Editing an antibody Fv against a DUF2442 domain-containing protein

Our target was a DUF2442 domain-containing protein from unclassified Bacteroidota: MKNIKIEGFWNIIPKIKKISFHIKGKIQVDFEDGRSIIIPLLYFPSIKKLNTKERKKWYLFGNGFSFEDSNEVFHIEQILGNFQKYKHETK

Our starting antibody Fv, numbered sequentially along each chain, was this: VH: EVKLVESGGGLVQPGGSLRLSCATSGFTIGSYYMAWVRQPPGKALEWLAFIYTGSFGPTTDYSASVKGRFTISRDNSQSILYLQMNTLRAEDSATYYCARYSLKILGMDYWGQGTLVTVSA VL: QVLMTQTPLSLPVSLGDQASISCRSSQSLVNNQRFTQLEWYLQKPGQSPKLLIYKVSNRFSGVPDRFSGSGSGTDFTLKISRVEAEDLGVYYCFQVFYGPGTFGGGTKLEIK

In silico complex, binder last:
Amino acid sequence: MKNIKIEGFWNIIPKIKKISFHIKGKIQVDFEDGRSIIIPLLYFPSIKKLNTKERKKWYLFGNGFSFEDSNEVFHIEQILGNFQKYKHETK
Amino acid sequence: EVKLVESGGGLVQPGGSLRLSCATSGFTIGSYYMAWVRQPPGKALEWLAFIYTGSFGPTTDYSASVKGRFTISRDNSQSILYLQMNTLRAEDSATYYCARYSLKILGMDYWGQGTLVTVSA
Amino acid sequence: QVLMTQTPLSLPVSLGDQASISCRSSQSLVNNQRFTQLEWYLQKPGQSPKLLIYKVSNRFSGVPDRFSGSGSGTDFTLKISRVEAEDLGVYYCFQVFYGPGTFGGGTKLEIK
Repeated sequence: MKNIKIEGFWNIIPKIKKISFHIKGKIQVDFEDGRSIIIPLLYFPSIKKLNTKERKKWYLFGNGFSFEDSNEVFHIEQILGNFQKYKHETK
Repeated sequence: EVKLVESGGGLVQPGGSLRLSCATSGFTIGSYYMAWVRQPPGKALEWLAFIYTGSFGPTTDYSASVKGRFTISRDNSQSILYLQMNTLRAEDSATYYCARYSLKILGMDYWGQGTLVTVSA
Repeated sequence: QVLMTQTPLSLPVSLGDQASISCRSSQSLVNNQRFTQLEWYLQKPGQSPKLLIYKVSNRFSGVPDRFSGSGSGTDFTLKISRVEAEDLGVYYCFQVFYGPGTFGGGTKLEIK
């Protein structure tokens, strides 16, 4: 979240280290600084629709991540809850 | 046939503003990631910005050199990509290219011809 | 930011020679142990850049097989087995695995 100070992220731009799906119905995002955030897949329909095999094929891109079977990059600001900054594109 | 054509370059004084346009055809602009890349005369390429697609609307990323001064955007209905450049500096003088980024291969597979921006005091 | 260092800055060759261009990244470009993400572009004199190689070693459509990319981790090489006149120009490596995207400084392939 550029120009917004949040306790624990002061002067640090968190970098995504790893994506996992160990908790049913949720996505876990691990950061390089050792913190993790666990988010319900309800908020990510395009991830929720991926099967188990497809979810393992994640990759980092820019300041976010994507999946080999997806045409969408999930930005770090979306993960940190800055949803007002981003509009959902329809096809 | 995929085609990208930049326009809107020109001479501008420091502190001024310009908006560059990239007219696209032969593909659905909203289905691809799009980039702006610049090249000062005689110098290396510099990536400036991406605009992505996504369920939460288009997200954007910027290089540190332009973040806060430049804004990438697009009009999917007109198939036009934009770069709004504010608070221009002499070091922003360059040829500006737009490019299409393909997630299928992970590369900028089509580029425009470029438009020249000169920032002169 | 990931620094991309290219060597040499200028590479004079005779037509028919093999050419080798190096790119080094300041950190690993191995993405989730699935692939390494590095691109190569050629900018011919007076032209826009064009994609040559994606994901280290995959030739883009229409790129001749005399071009080959290799490397892993942080060290990457673009080779041209037999340089032709149409290969002259400036070669750039590029990464966007880590934001922001960064180009190398370029390597000018020219006739000696």

Every structure and binding change I describe is a computational prediction, and none was observed in an experiment.

The first mutant, containing heavy F56Q, G57Y and P58Q, was predicted to bind about as tightly as the starting design. In this stretch of CDR-H2, heavy F56 had rested against target Q78, whereas the glutamine hydrogen-bonded to target T90. The new tyrosine reached target K87, and heavy position 58 made no steady contact either way. Gains and losses may have cancelled. The starting design remained the reference, meaning the best design so far, on which each new mutant was built.

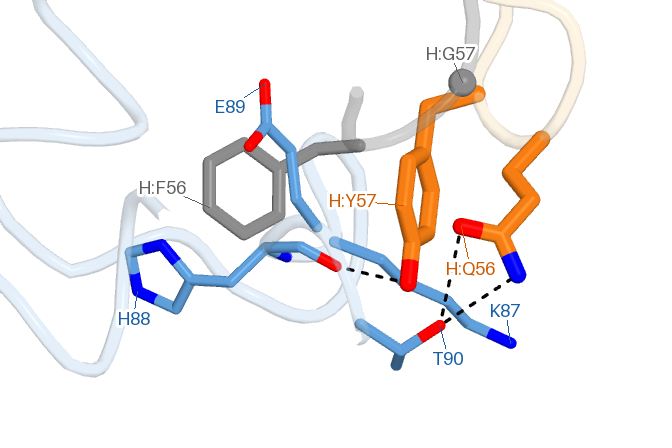
Heavy F56Q and G57Y near target K87 and T90, with the old binder laid onto the new pose, old side chains in gray, new ones in orange and target residues in blue. Dashes in these pictures mark polar contacts in a single prediction; some don't hold up in repeat predictions, and the text doesn't count them.

The predicted effect of heavy F56L with light F97V, judged against the reference, was a large improvement in binding. The leucine kept the contact with target Q78 and added target F44, a suitable partner for a nonpolar side chain. In CDR-L3, light position 97 gave up its ring's contact with target L60 and gained a backbone hydrogen bond with target G62. Light Q27 also bonded to target K15. Smaller hydrophobic residues may have let the loops settle better, though I can't divide the credit. This became the reference.

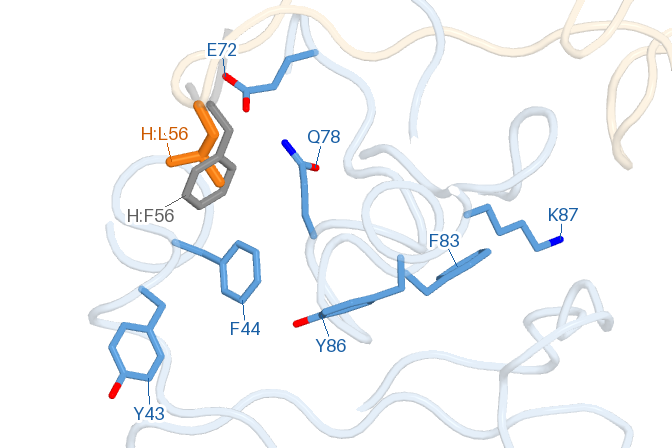
Heavy F56L with target residues including F44, E72 and Q78.

I'd call light N31R, N32L and R34K together a big loser for predicted binding. These CDR-L1 asparagines had hydrogen-bonded to the target's backbone, light N31 at target L60 and light N32 at target K56 and W58. Light R34 had lain along target K57 and formed a salt bridge with target E68. Of all that, only a glancing touch on target L60 remained. Short amides probably suited this exposed backbone better than a long arginine or a leucine side chain, which cannot hydrogen-bond.

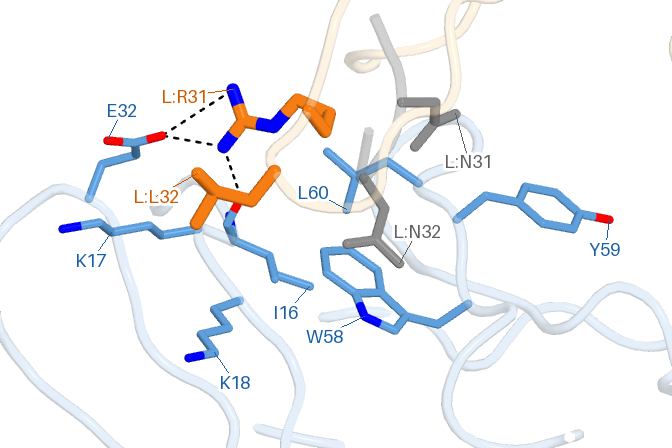
Light N31R and N32L near target W58, Y59 and L60.

The sequence containing light Q33D and F35L was predicted to bind more loosely than the reference. Light position 33 had no steady partner before or after. Further along CDR-L1, light F35 had spanned target Y59 and E68, while leucine reached only the tyrosine. I suspect the broad ring was missed, although the added negative charge could also have mattered.

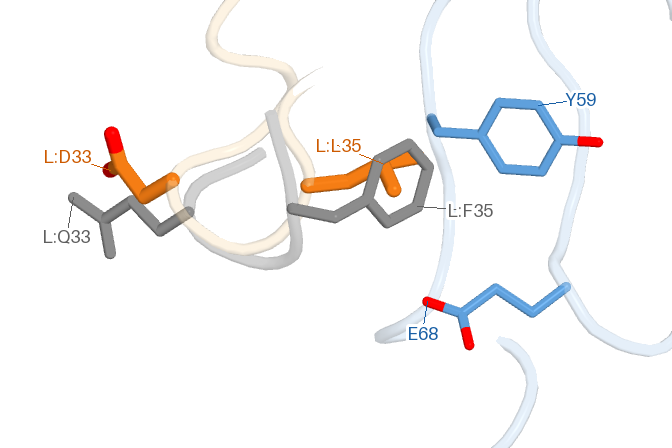
Light F35L and Q33D with target Y59 and E68.

For heavy Y52Q with light N32G and G99L, the computed effect on binding was a large reduction. Heavy Y52 in CDR-H2 had pressed against target F61 and H75, but glutamine only skimmed the surface. Glycine lost the hydrogen bonds of light N32. Leucine at light 99, in CDR-L3, touched target G62 and N63 but lacked the glycine's backbone bond to target G62. The pose shifted, plausibly because several anchors went at once.

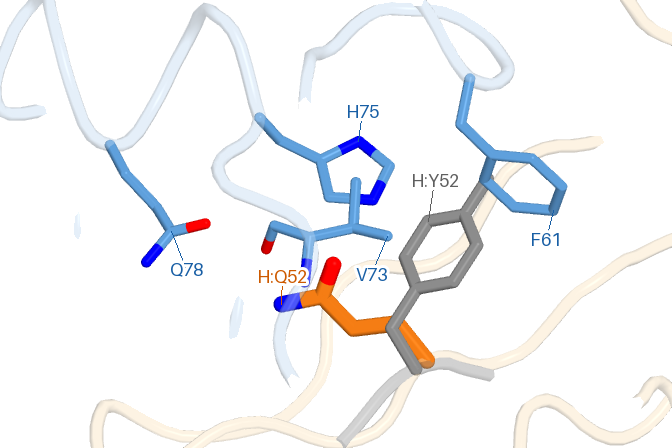
Heavy Y52Q with target F61, V73, H75 and Q78.

I'd also call heavy S55N with light N32F a big loser for predicted binding. Heavy S55 in CDR-H2 had held target E72 through both backbone and side-chain hydrogen bonds, and asparagine kept neither. The phenylalanine lay against target K17, W58 and L60 but could not reproduce the bonds of light N32. Extra packing apparently did not repay the lost polar contacts.

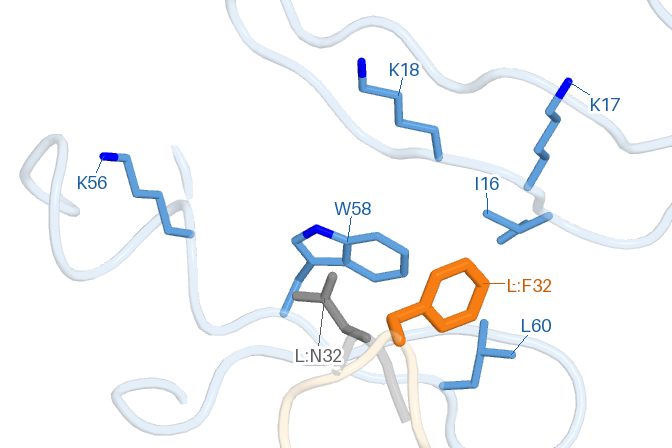
Light N32F near target K17, K56, W58 and L60.

The mutant containing heavy G54Q with light N31D and G99Y bound more loosely in the model. Aspartate preserved the contacts of light N31, and heavy position 54 lost only a faint touch on target E72. Tyrosine, however, leaned on target G62 without the glycine's backbone bond. The pose moved, parting heavy Y52 from target F61. As with leucine earlier, bulk at light 99 may have been hard to accommodate.

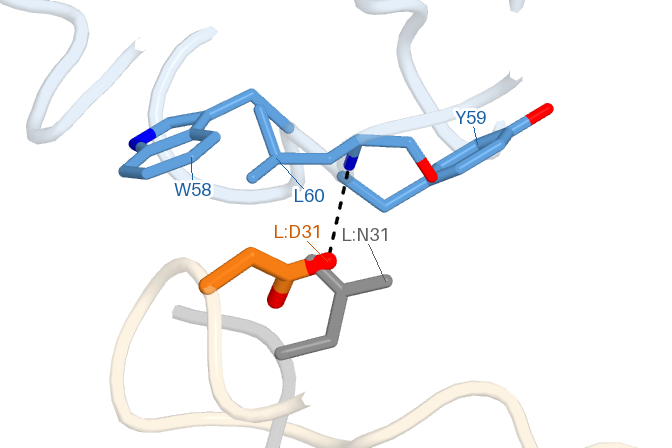
Light N31D with target W58, Y59 and L60.

The predicted effect of heavy Y52F and T59K on binding was roughly neutral. Heavy T59 had touched target H75, and the longer lysine added target Q78 and a salt bridge with target E77. The pose shifted, and the ring at heavy 52, now without its hydroxyl, left target F61 and H75 for E72. This looked like an even trade, and the reference stayed.

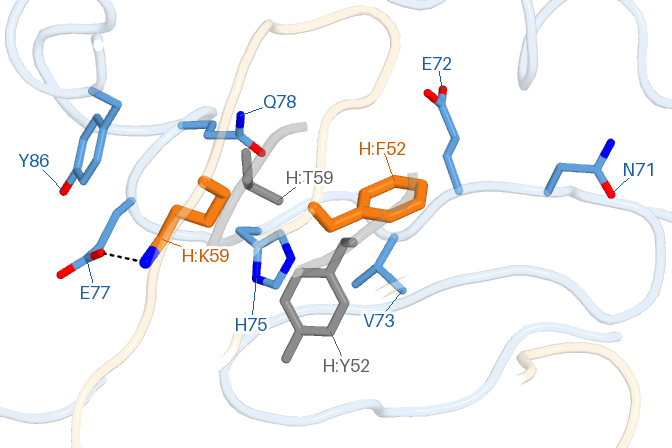
Heavy T59K and Y52F near target E72, H75, E77 and Q78.

I'd count heavy T59R with light R34Q as a loser for predicted binding. The arginine exchanged the threonine's contact with target H75 for a hydrogen bond to the backbone of target V73, while heavy Y33 lost its own bond there. The shorter, uncharged glutamine let go of target K57 and E68 and merely grazed K56. New hydrogen bonds elsewhere seemingly fell short of compensating.

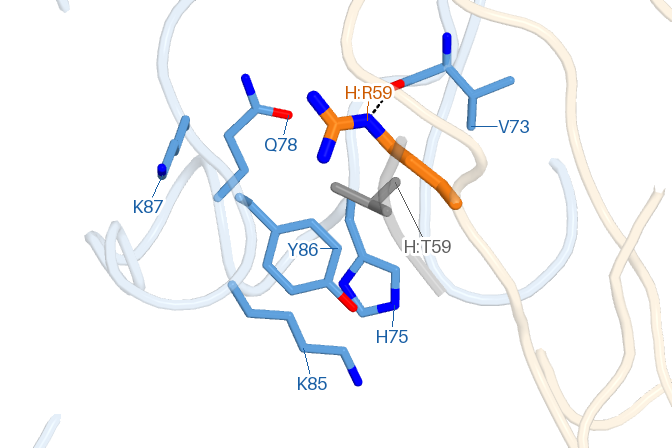
Heavy T59R near target V73, H75 and Q78.

The sequence containing light V96T and G99S was expected to bind more loosely. In CDR-L3, threonine kept the valine's contact with target F61 and its backbone bond with target G62. Serine bonded to target N63 but lost the glycine's backbone bond with target G62. The cost may have come from that exchange, or from putting a polar hydroxyl beside the target's phenylalanine ring.

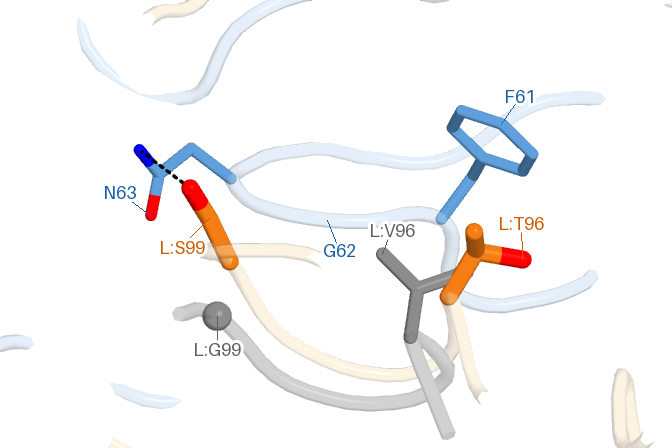
Light V96T and G99S with target F61, G62 and N63.

The modelled effect of heavy Y52K and Y101R was a large reduction in binding. Both tyrosines, one in CDR-H2 and one in CDR-H3, had flanked target F61. Their replacements still touched it, although the lysine no longer met target H75. My reading is that two positive charges made poor neighbors for a nonpolar ring, since shielding a charge from water is costly.

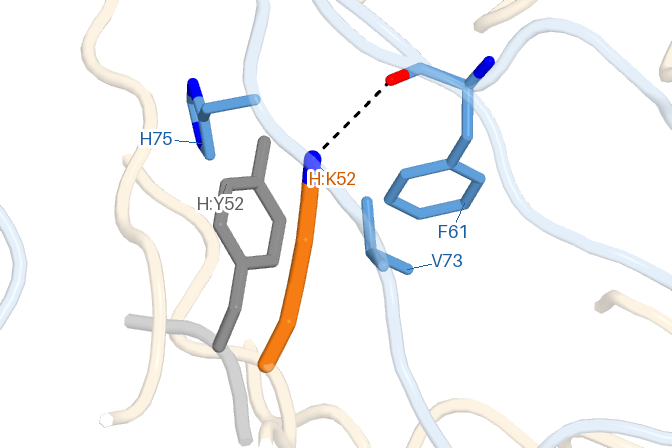
Heavy Y52K with target F61, V73 and H75.

I'd call light N32R with R34Q a loser for computed binding. The glutamine made no steady contact, but the new arginine took over target K57 and the salt bridge with target E68. It kept the bond to the backbone of target W58 while losing that to K56, and light V97 lost its bond with target G62. Relocating the charge apparently could not make up for those backbone links.

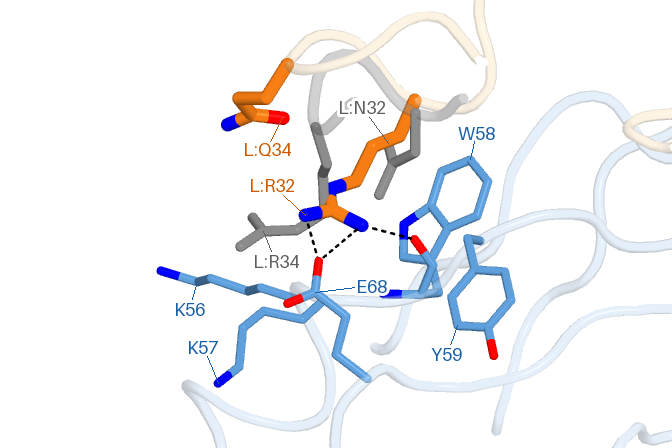
Light N32R and R34Q near target K56, K57, W58 and E68.

The mutant containing heavy G54D with light V96L and G99S was predicted to bind more loosely. Aspartate found no partner where glycine had brushed target E72, and leucine kept the valine's contacts. Serine again traded the backbone bond with target G62 for a bond to N63, while heavy Y33 came away from target F61 and E72. Light G99S had now appeared in two losing mutants, which was suggestive, though it was never tried alone.

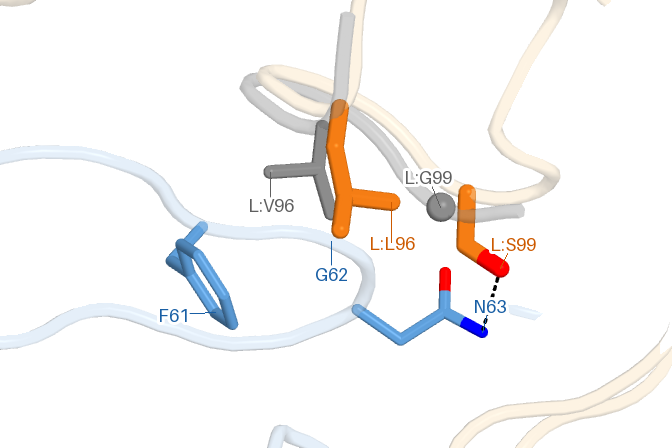
Light V96L and G99S with target F61, G62 and N63.

Judged against the reference, light Q27H, N32G and F35I brought a reduction in predicted binding. Histidine dropped the hydrogen bond to target K15, glycine dropped those to the backbone of target K56 and W58, and isoleucine kept target E68 but lost Y59. Each edit took something from CDR-L1, so any of them could have contributed.

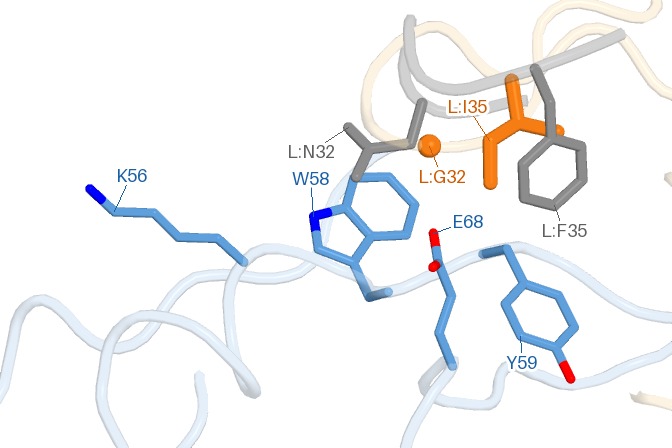
Light N32G and F35I with target K56, W58, Y59 and E68.

I'd put heavy Y52P and L103Q with light N32H among the losers for predicted binding. Proline touched target V73 in place of F61 and H75. In CDR-H3, glutamine replaced the leucine's contact with target N71 by hydrogen bonds to target Y59 and the backbone of S70. Histidine rested against target W58 and Y59 without the asparagine's bonds. The losses presumably outweighed what the glutamine added.

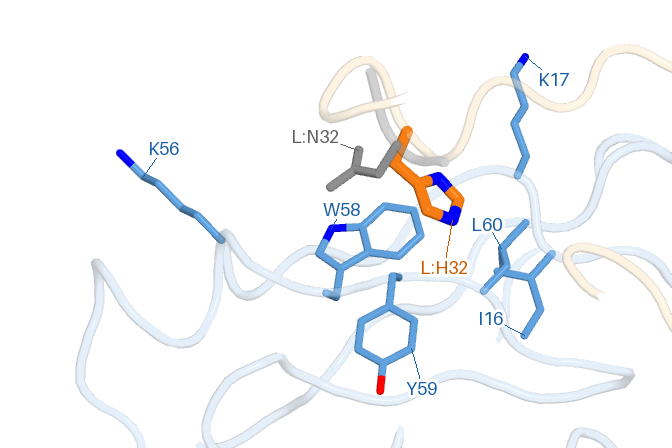
Light N32H near target K56, W58 and Y59.

The sequence containing heavy Y33L and G54S with light Q33D was predicted to bind far more tightly. In CDR-H1, leucine kept the tyrosine's contacts with target F61 and V73, giving up target E72 and the hydrogen bond to the V73 backbone. Heavy L103 now reached target E72 and V73, so the smaller side chain may have allowed closer hydrophobic packing. Neither the serine nor the aspartate had a steady partner, leaving their roles unexplained, and light Q33D had earlier been part of a losing mutant. All three edits entered the new reference.

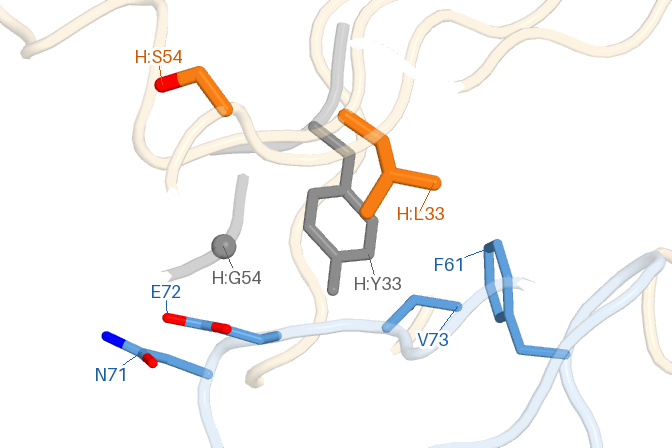
Heavy Y33L and G54S with target F61, N71, E72 and V73.

Against that reference, the computed effect of heavy L56R and P58T with light R34F on binding was about neutral. Heavy L56 had by now settled against target F74, Q78 and E89. Arginine instead touched target F44, bonded to the backbone of Y43 and formed a salt bridge with E89. Threonine lost the proline's faint touch on target Y86. The phenylalanine lay along target K56 and K57, without the old salt bridge to E68. One charge pair may have offset the other, and these edits were not kept.

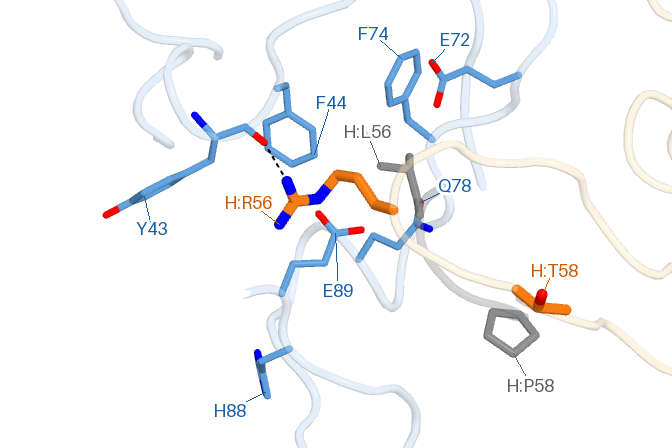
Heavy L56R and P58T near target Y43, F44, Q78 and E89.

I'd call heavy S31A, S55L and Y101L a loser for predicted binding. Heavy position 31 only grazed target N71 either way. Leucine at heavy 55 touched target E72 but had no hydroxyl to offer its carboxylate. Leucine at heavy 101 still met target F61, yet heavy F50 and L103 lost hold of that ring. The missing hydrogen bond and the looser cluster were both plausible causes.

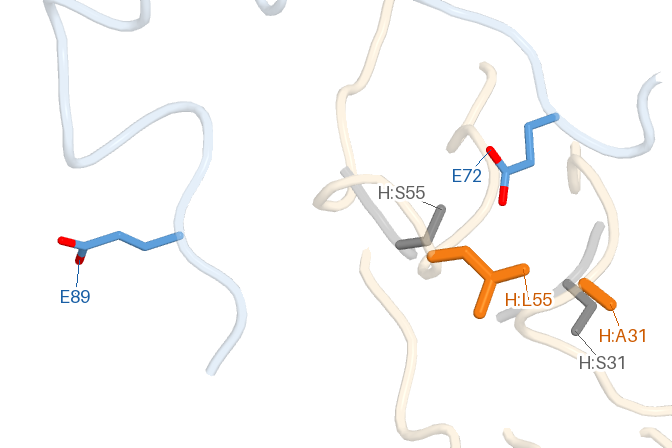
Heavy S55L and S31A with target E72 and E89.

The best design overall therefore carried heavy Y33L, G54S and F56L with light Q33D and F97V. Its interface was confidently modelled, and it was predicted to bind far more tightly than the start.

Here is its sequence: VH: EVKLVESGGGLVQPGGSLRLSCATSGFTIGSYLMAWVRQPPGKALEWLAFIYTSSLGPTTDYSASVKGRFTISRDNSQSILYLQMNTLRAEDSATYYCARYSLKILGMDYWGQGTLVTVSA VL: QVLMTQTPLSLPVSLGDQASISCRSSQSLVNNDRFTQLEWYLQKPGQSPKLLIYKVSNRFSGVPDRFSGSGSGTDFTLKISRVEAEDLGVYYCFQVVYGPGTFGGGTKLEIK

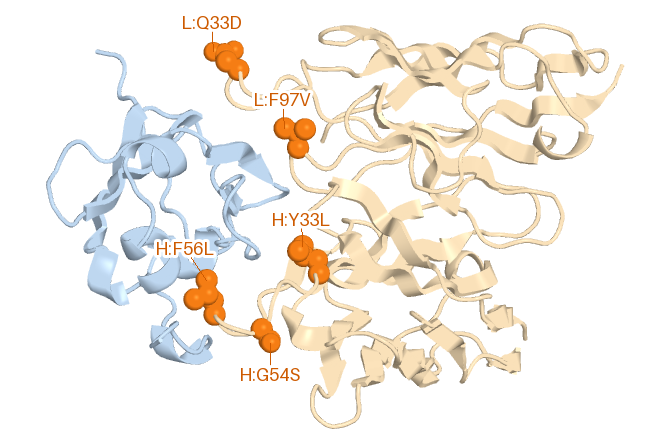
The whole final complex, with the target in pale blue, the binder in pale orange and the side chains that differ from the start as orange spheres.

So what did this target want? Because the edits came in groups, my answers are inferences. The predictions favored an uncharged, largely hydrophobic surround for target F61, with aromatics at heavy 50, 52 and 101, leucines at heavy 33, 103 and 106, and valine at light 96. They also favored hydrogen bonds to the target's backbone, from the short polar side chains of light N31 and N32 and from the main chain of light V96, V97 and G99. Around that core, they favored serine at heavy 55 for target E72, leucine at heavy 56, and an aromatic ring at light 35 for target Y59.

There was some room for trades, since arginine at heavy 56, lysine at heavy 59 and phenylalanine at light 34 each appeared in a mutant predicted to be neutral. On these predictions, I'd avoid putting charges beside target F61, removing the ring at heavy 52, adding a side chain at light 99, or replacing light N32 or heavy S55. Every mutant that did any of those things was predicted to bind more loosely.